The target is a DUF985 domain-containing protein.

Target sequence: MKPNNLIEHTEGGRFQEVFRSVERITRADGVGRSALTHIYFSLNKGEVSRFHKVQADEVWNLYQGTGLYLYIWDGSESVVEKIELSAASGAFCYVVPAGYWQAAQPMGKKVLVGCSVGPGFEFEDFELIDPASAIAEGLQAKDPSMTKFIV

Starting minibinder: DDLSEEEKEELREMVKEIMEELEEEEPELYEKYFDMGESGFNNLGLFIQFKADKRFRKKFKGKLSEKQKKQMKEIVKELYLEYVREYRRRR

Co-folded model of the target and the binder:
């Protein structure tokens, strides 16, 4: 499948669903989901994916471009972890655990990634960071460089 | 708690507006997804849900609960399929 039908994502960037498994699973909390979903996700130069979290594990896979920085945070007193995905570093994928805050930016140029979510993604699993929240204010106070991933 | 009948009706109008704006602003993309029929819902449905959520928060000054997001998803799906059927009849 080619990434010819990319559409705006609320976190920033653009996405296109590649796959949604017909296999159904039941999460530990009793909620039914597809076993797996996969998307193309793209960020143009100067764009960011804002901090968001998903109630499922998410795999980021670098497909094209110089690379991107992925920012991972459990929402606690810990610091935000910065992960480089690039051919230069030799790291092509990273797994964001369910419930972790995640954000991203391209290293400079447009980037194309694949994002797999298991159990499969539904809108109700998604939370975008609220700029007015205590968690957003606390993060910015600790690390002002994170502001661009909030506003 | 469940969406009120007023909130549901407002969401239906928001969804209709979003789909009509998409047709105007991104006509080639609109055609590609609606030509897919029901299978296009997996992608356009998420786009519509995100946009409707934002408009709902602005109008009603509040976030949708998980239960209300599920109700919104069913509204979006119903209207999406209705629009797909009408689009395909016009062709």
């Amino acid at each position: 499948m080619k990434p010819n039908n990319l559409i705006e994502h609320t976190e920033g960037g653009r996405f296109q669903e590649v796959f949604r498994s017909v296999e159904r699973i039941t999460r530990a909390d009793g909620v039914g989901r597809s076993a797996l979903t996969h998307i193309y996700f793209s960020l143009n130069k100067g764009e960011v994916s804002r901090f968001h979290k998903v109630q499922a594990d998410e795999v980021w896979n670098l497909y094209q471009g110089t690379g991107l920085y992925l920012y991972i945070w459990d929402g606690s007193e810990s610091v935000v972890e910065k992960i480089e995905l690039s051919a230069a570093s030799g790291a092509f994928c990273y797994v964001v655990p369910a419930g972790y805050w995640q954000a991203a930016q391209p290293m400079g140029k447009k980037v194309l990634v694949g994002c797999s979510v298991g159990p499969g993604f539904e809108f109700e699993d998604f939370e975008l960071i609220d700029p007015a929240s205590a968690i957003a204010e606390g993060l910015q106070a600790k690390d002002p460089s994170m502001t661009k991933f909030i506003v | 708690d469940d969406l009120s009948e007023e909130e549901k009706e407002e969401l239906r109008e928001m969804v209709k507006e979003i789909m009509e704006e998409l047709e105007e602003e991104e006509p080639e993309l609109y055609e590609k997804y609606f030509d897919m029929g029901e299978s296009g819902f997996n992608n356009l449905g998420l786009f519509i849900q995100f946009k409707a959520d934002k408009r709902f928060r602005k109008k009603f000054k509040g976030k949708l609960s998980e239960k209300q997001k599920k109700q919104m998803k069913e509204i979006v799906k119903e209207l999406y399929l209705e629009y797909v059927r009408e689009y395909r009849r016009r062709r």

All structures and binding outcomes below come from computed models of the complex, not from measurement.

## Trial 1: Y33A, E66D, K69E

Binder Tyr33 hydrogen-bonded to the backbone of target Asn5, and Glu66 to target Gln55. Binder Lys69 lay against target Phe123 and Glu124 and bonded to the Phe126 backbone.

According to the prediction, this variant bound far worse than the starting design, which remained the template for further edits. No reliable pose emerged. A carboxylate beside target Glu124 may have been repelled, but the edits were not tested separately.

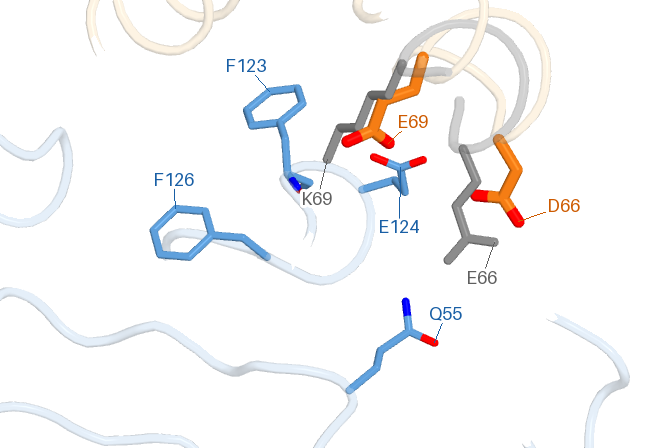
K69E and E66D overlaid on the template's pose near target Gln55, Phe123, Glu124 and Phe126, with old side chains gray, new ones orange and target residues blue. These views use one predicted model apiece and draw its polar contacts as dashes; some don't hold up in repeat predictions, and the text doesn't count them.

## Trial 2: K32E, N43Y, E66K

Binder Lys32 rested on target Asn5, and Glu66 bonded to target Gln55. Binder Asn43 fitted against target Phe15, Gln16 and Glu17, hydrogen-bonding to the Glu17 backbone.

With these edits introduced, we saw much looser predicted binding and kept the template. The binder could not be placed with confidence. Tyrosine may be too bulky for position 43, though either charge reversal could also have contributed.

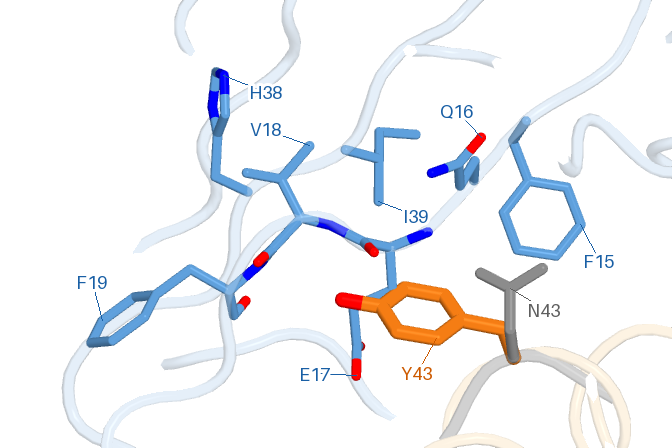
N43Y overlaid on the template's pose, near target Phe15, Gln16 and Glu17.

## Trial 3: L29I

Leu29, in the binder's second helix, touched target Asn5 and Ile7.

In the model, L29I seemed about binding-neutral, and it was not kept. Isoleucine only grazed target Leu6 and Ile7, while binder Lys32 gained a hydrogen bond to target Asn5. Leucine's exact shape apparently mattered little.

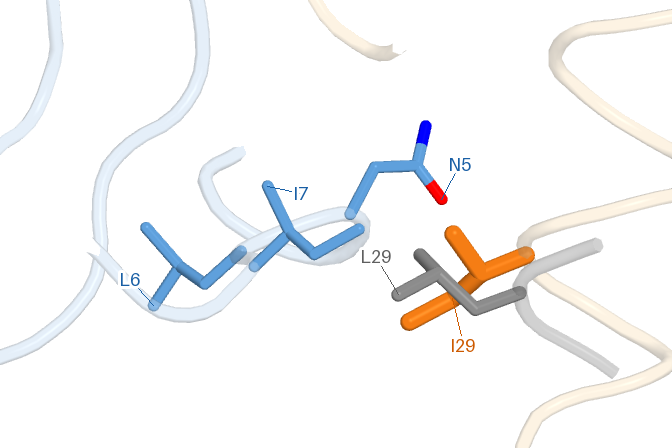
L29I beside target Asn5, Leu6 and Ile7.

## Trial 4: N42H, Q49K

In the binder's third helix, Asn42 hydrogen-bonded to target Glu17 and Gln49 leaned on target Phe123.

Were both edits made, binding would be expected to suffer badly, so the template stood. Without a dependable pose the cause is uncertain: histidine may have missed asparagine's hydrogen bond, or lysine may have brought charge into a nonpolar patch.

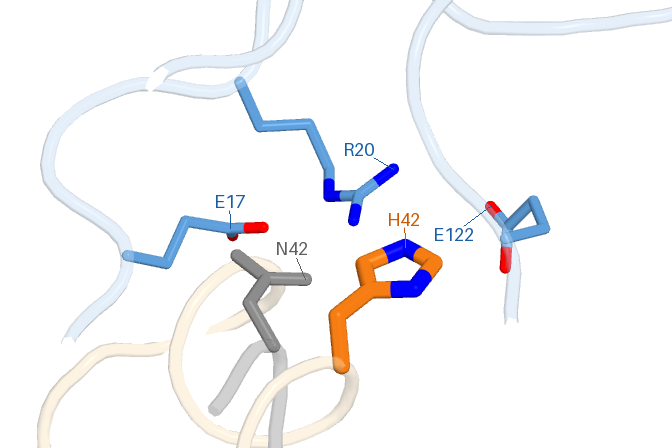
N42H with target Glu17, Arg20 and Glu122.

## Trial 5: L22Y, S39Q, E66R

Binder Leu22 touched target Ile7, binder Ser39 had no consistent partner, and binder Glu66 bonded to target Gln55.

Relative to the template, this combination was predicted to benefit binding, and all three edits were carried forward. Tyr22 stayed on target Ile7, and Gln39 brushed target Met1. Arg66 formed a salt bridge with target Asp29, although it approached the target's positive Arg27 and Arg33. The bridge may have helped, but no edit can be credited alone.

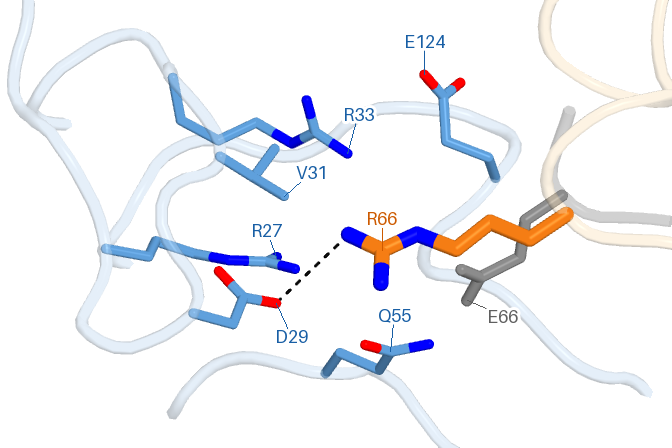
E66R among target Arg27, Asp29, Arg33 and Gln55.

## Trial 6: K32F

In the new template, binder Lys32 lay against target Asn5 and hydrogen-bonded to it.

The computed verdict on K32F was an improved binder, which became the template. Phe32 kept the packing without the hydrogen bond. Binder Tyr33 also settled against target Asn5, and Asn42 gained a bond to target Arg20, while binder Tyr22 and Lys51 lost target Ile7 and Glu8, respectively. A rigid ring may cover Asn5 better than a flexible, charged chain.

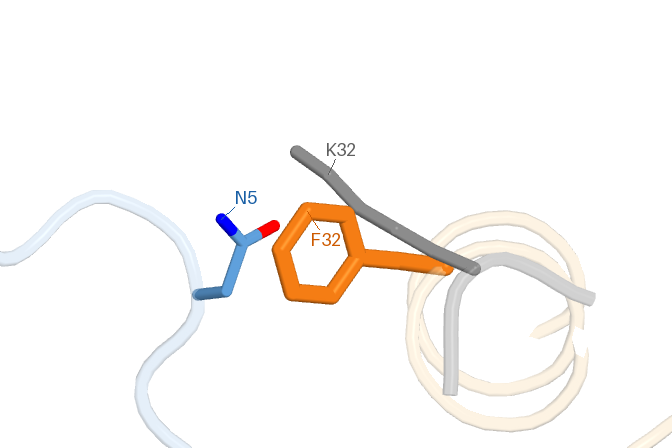
K32F beside target Asn5.

## Trial 7: F50I, M72Y

Binder Phe50 nestled among target His9, Thr10, Phe123 and Phe126, and binder Met72 touched the same Phe123.

The prediction had this variant binding far worse than the template, with no trustworthy pose, and it was dropped. Isoleucine may have underfilled the ring's space, or tyrosine may have crowded target Phe123.

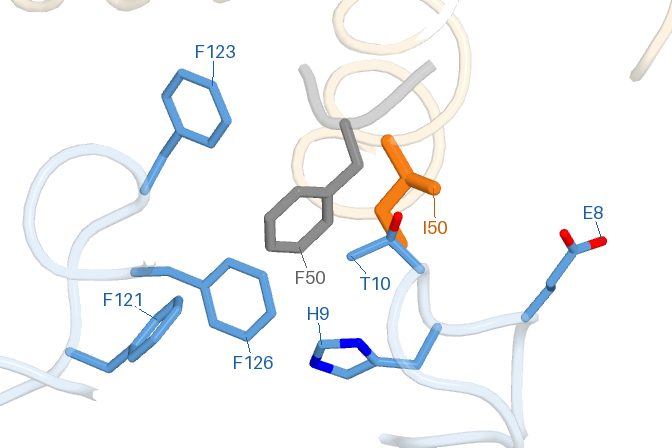
F50I overlaid on the template's pose, among target His9, Thr10, Phe123 and Phe126.

## Trial 8: L29K, F32W, Y33D

Binder Leu29, Phe32 and Tyr33 clustered around target Asn5, with Tyr33 also bonding to its backbone and touching target Ile7.

On introducing these edits, we saw far looser modelled binding and left them behind. The complex had no convincing arrangement. Both variants that replaced Tyr33 fared badly, suggesting that it matters, although each carried other edits.

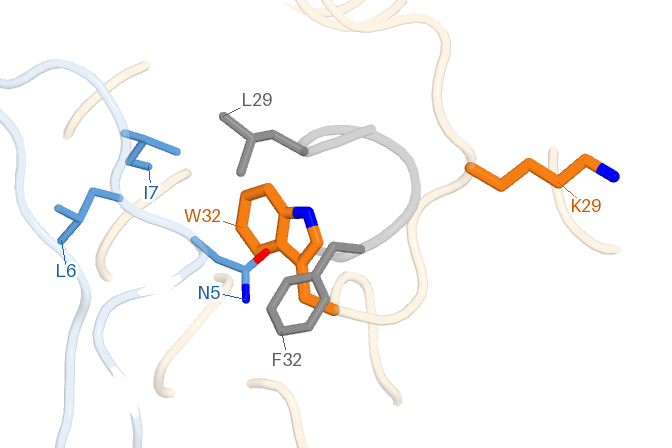
L29K and F32W overlaid on the template's pose, near target Asn5, Leu6 and Ile7.

## Trial 9: K59E

Lys59, in the binder's third helix, made no lasting contact with the target.

K59E seemed to leave predicted binding much as it was, and the template stayed. Glutamate found no partner either, which probably explains why the charge reversal was tolerated.

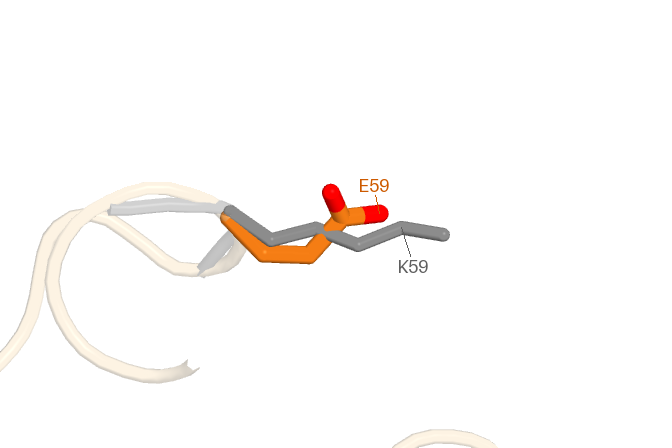
K59E, with no target residue near enough to draw.

## Trial 10: N43S, L44I, L46H

Binder Asn43 held the backbone of target Glu17, and Leu44 skimmed target Ile7. Binder Leu46 sat among target Phe15, Phe121 and Phe123.

If these edits were made, the model indicated, binding would be severely compromised, so none was kept. Ser43 preserved the backbone bond but lost its packing, and Ile44 pressed against target Ile7. His46 retained target Phe15 and Phe121 but lost Phe123. A polar imidazole among these phenylalanines is a plausible cause, though it was not isolated.

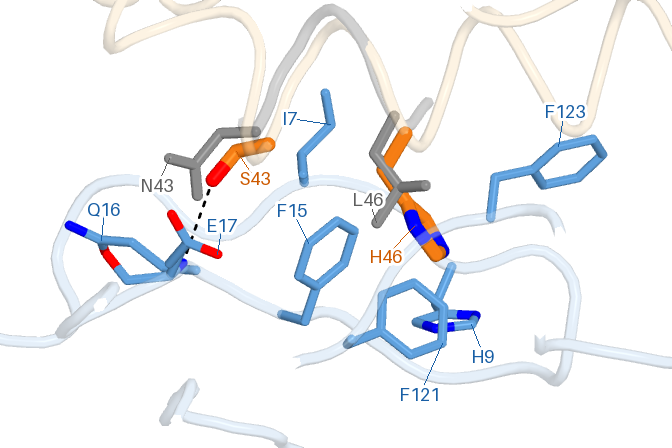
L46H and N43S with target Phe15, Glu17, Phe121 and Phe123.

## Trial 11: L29I, L44I, F47H

Binder Leu29 touched target Asn5, Leu44 just reached target Ile7, and Phe47 covered target Ile7 and Glu8.

Relative to the template, these edits were predicted to be strongly detrimental, and they were discarded. Both isoleucines met target Ile7, and His47 kept phenylalanine's partners while adding a bond to the target Glu8 backbone. The contacts do not explain the loss. Since L29I had been neutral on an earlier template, suspicion falls on burying a polar histidine or on L44I, a β-branched helix substitution shared with trial 10.

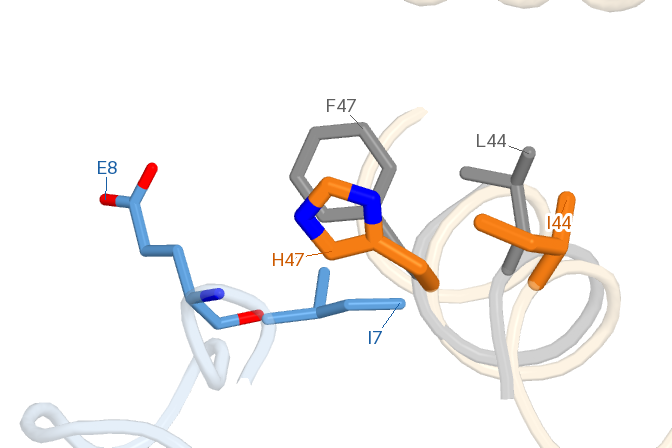
F47H and L44I beside target Ile7 and Glu8.

## Trial 12: F50E, K73R

Binder Phe50 contacted target His9, Thr10, Phe123 and Phe126, while Lys73 formed salt bridges with target Glu122 and Glu124.

The predicted verdict was a greatly impaired binder, leaving the template in place. Arg73 kept both bridges. Glu50 hydrogen-bonded to target His9 and Thr10 and still touched Phe123, but lost Phe126. Those bonds probably could not repay the cost of stripping water from a carboxylate, though K73R may have contributed.

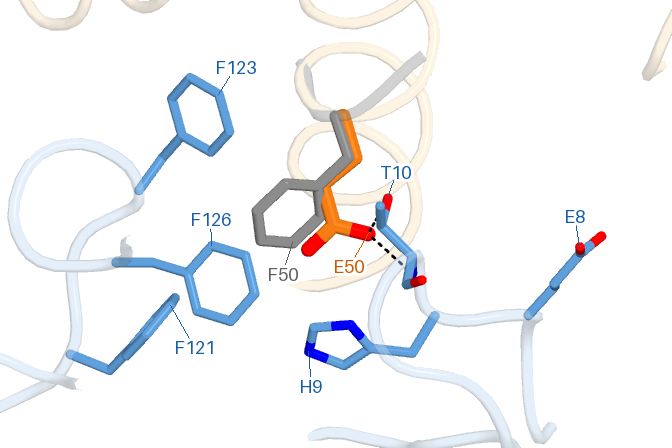
F50E among target His9, Thr10, Phe123 and Phe126.

## Trial 13: V15A, Q49M

Val15, in the binder's first helix, had no persistent target contact, while Gln49 rested on target Phe123.

According to the prediction, this variant bound better than the template, and it took over that role. Ala15 remained without a partner and Met49 stayed on target Phe123. Binder Tyr22 regained target Ile7, and Lys51 its salt bridge to target Glu8. Methionine probably suits an aromatic surface better than an amide does, but V15A could have acted indirectly through helix packing.

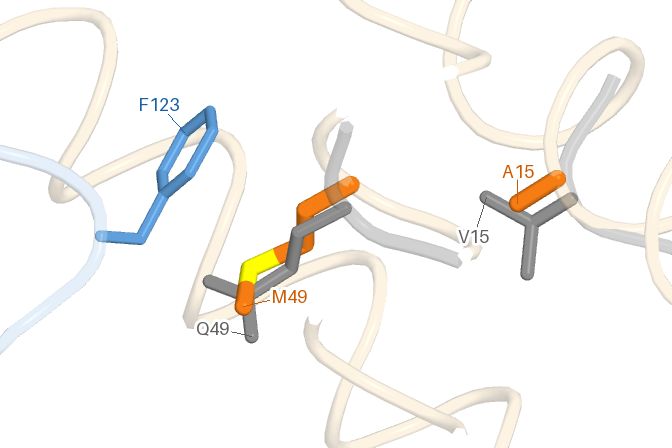
Q49M and V15A, shown with target Phe123.

## Trial 14: N43M

Binder Asn43 lay against target Glu17 and hydrogen-bonded to its backbone.

With N43M introduced, we saw looser predicted binding, and asparagine stayed. Methionine spread across target Ile7, Phe15, Gln16 and Glu17 but lost the backbone bond, and binder Tyr22 and Leu44 came off target Ile7. Broader contact apparently did not replace a well-placed hydrogen bond.

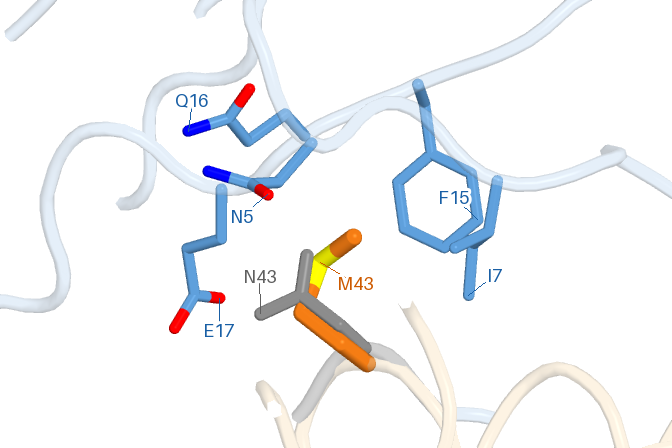
N43M with target Ile7, Phe15, Gln16 and Glu17.

## Trial 15: L29N

Binder Leu29 still rested against target Asn5.

L29N looked roughly neutral for modelled binding and was not adopted. Asparagine hydrogen-bonded to target Asn5 and the Leu6 backbone, while binder Tyr22 and Leu44 lost target Ile7. Gains and losses may have cancelled.

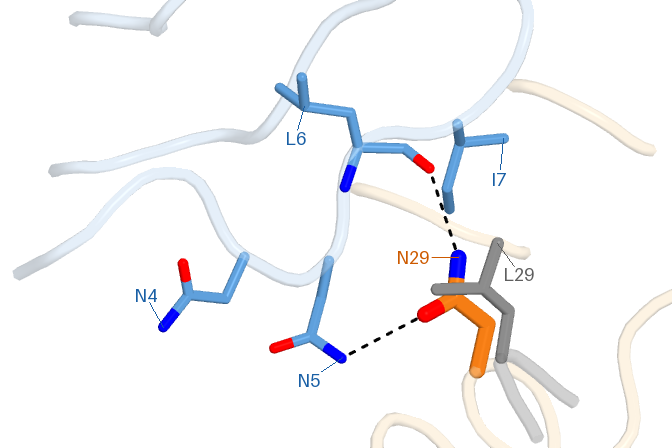
L29N beside target Asn5, Leu6 and Ile7.

## The final design and what the target wants

The best design came from trial 13. It carried V15A, L22Y, K32F, S39Q, Q49M and E66R, and was predicted to bind far better than the start, with a confidently modelled interface.

Final sequence: DDLSEEEKEELREMAKEIMEEYEEEEPELYEFYFDMGEQGFNNLGLFIMFKADKRFRKKFKGKLSRKQKKQMKEIVKELYLEYVREYRRRR

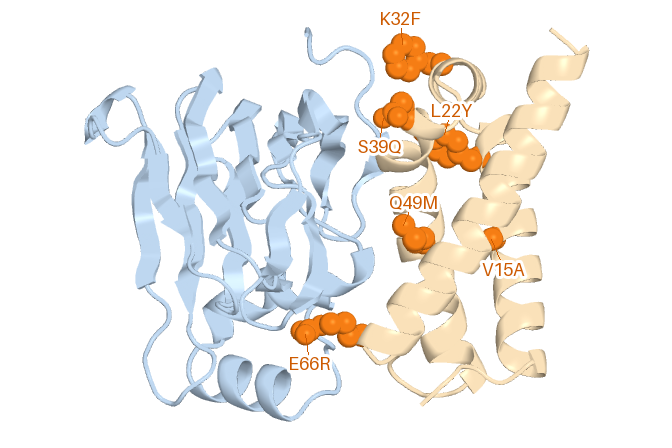
The final complex, with the target pale blue, the binder pale orange and side chains that differ from the start as orange spheres.

The predictions favor a nonpolar face on the binder's third helix. Leu46, Met49 and Phe50, helped by Met72 from the fourth, together cover target Phe15, Phe121, Phe123 and Phe126. They also favor aromatic cover for the target's N-terminal stretch, with binder Tyr22 and Phe47 on target Ile7, and binder Phe32 and Tyr33 on target Asn5.

Around this core, the models favor small hydrogen-bonding side chains, with binder Asn42 and Asn43 at target Glu17, and positive ones facing acids: binder Lys51 at target Glu8, and Lys69 and Lys73 around target Glu122 and Glu124. Binder Arg66 is less certain, since it ended against target Glu124 without its Asp29 bridge.

Binder positions 29 and 59 tolerated the single edits tried. The predictions argue against polar replacements at binder positions 46, 47 and 50, though these were only tested alongside other edits, and against trading the Asn43 hydrogen bond for bulk.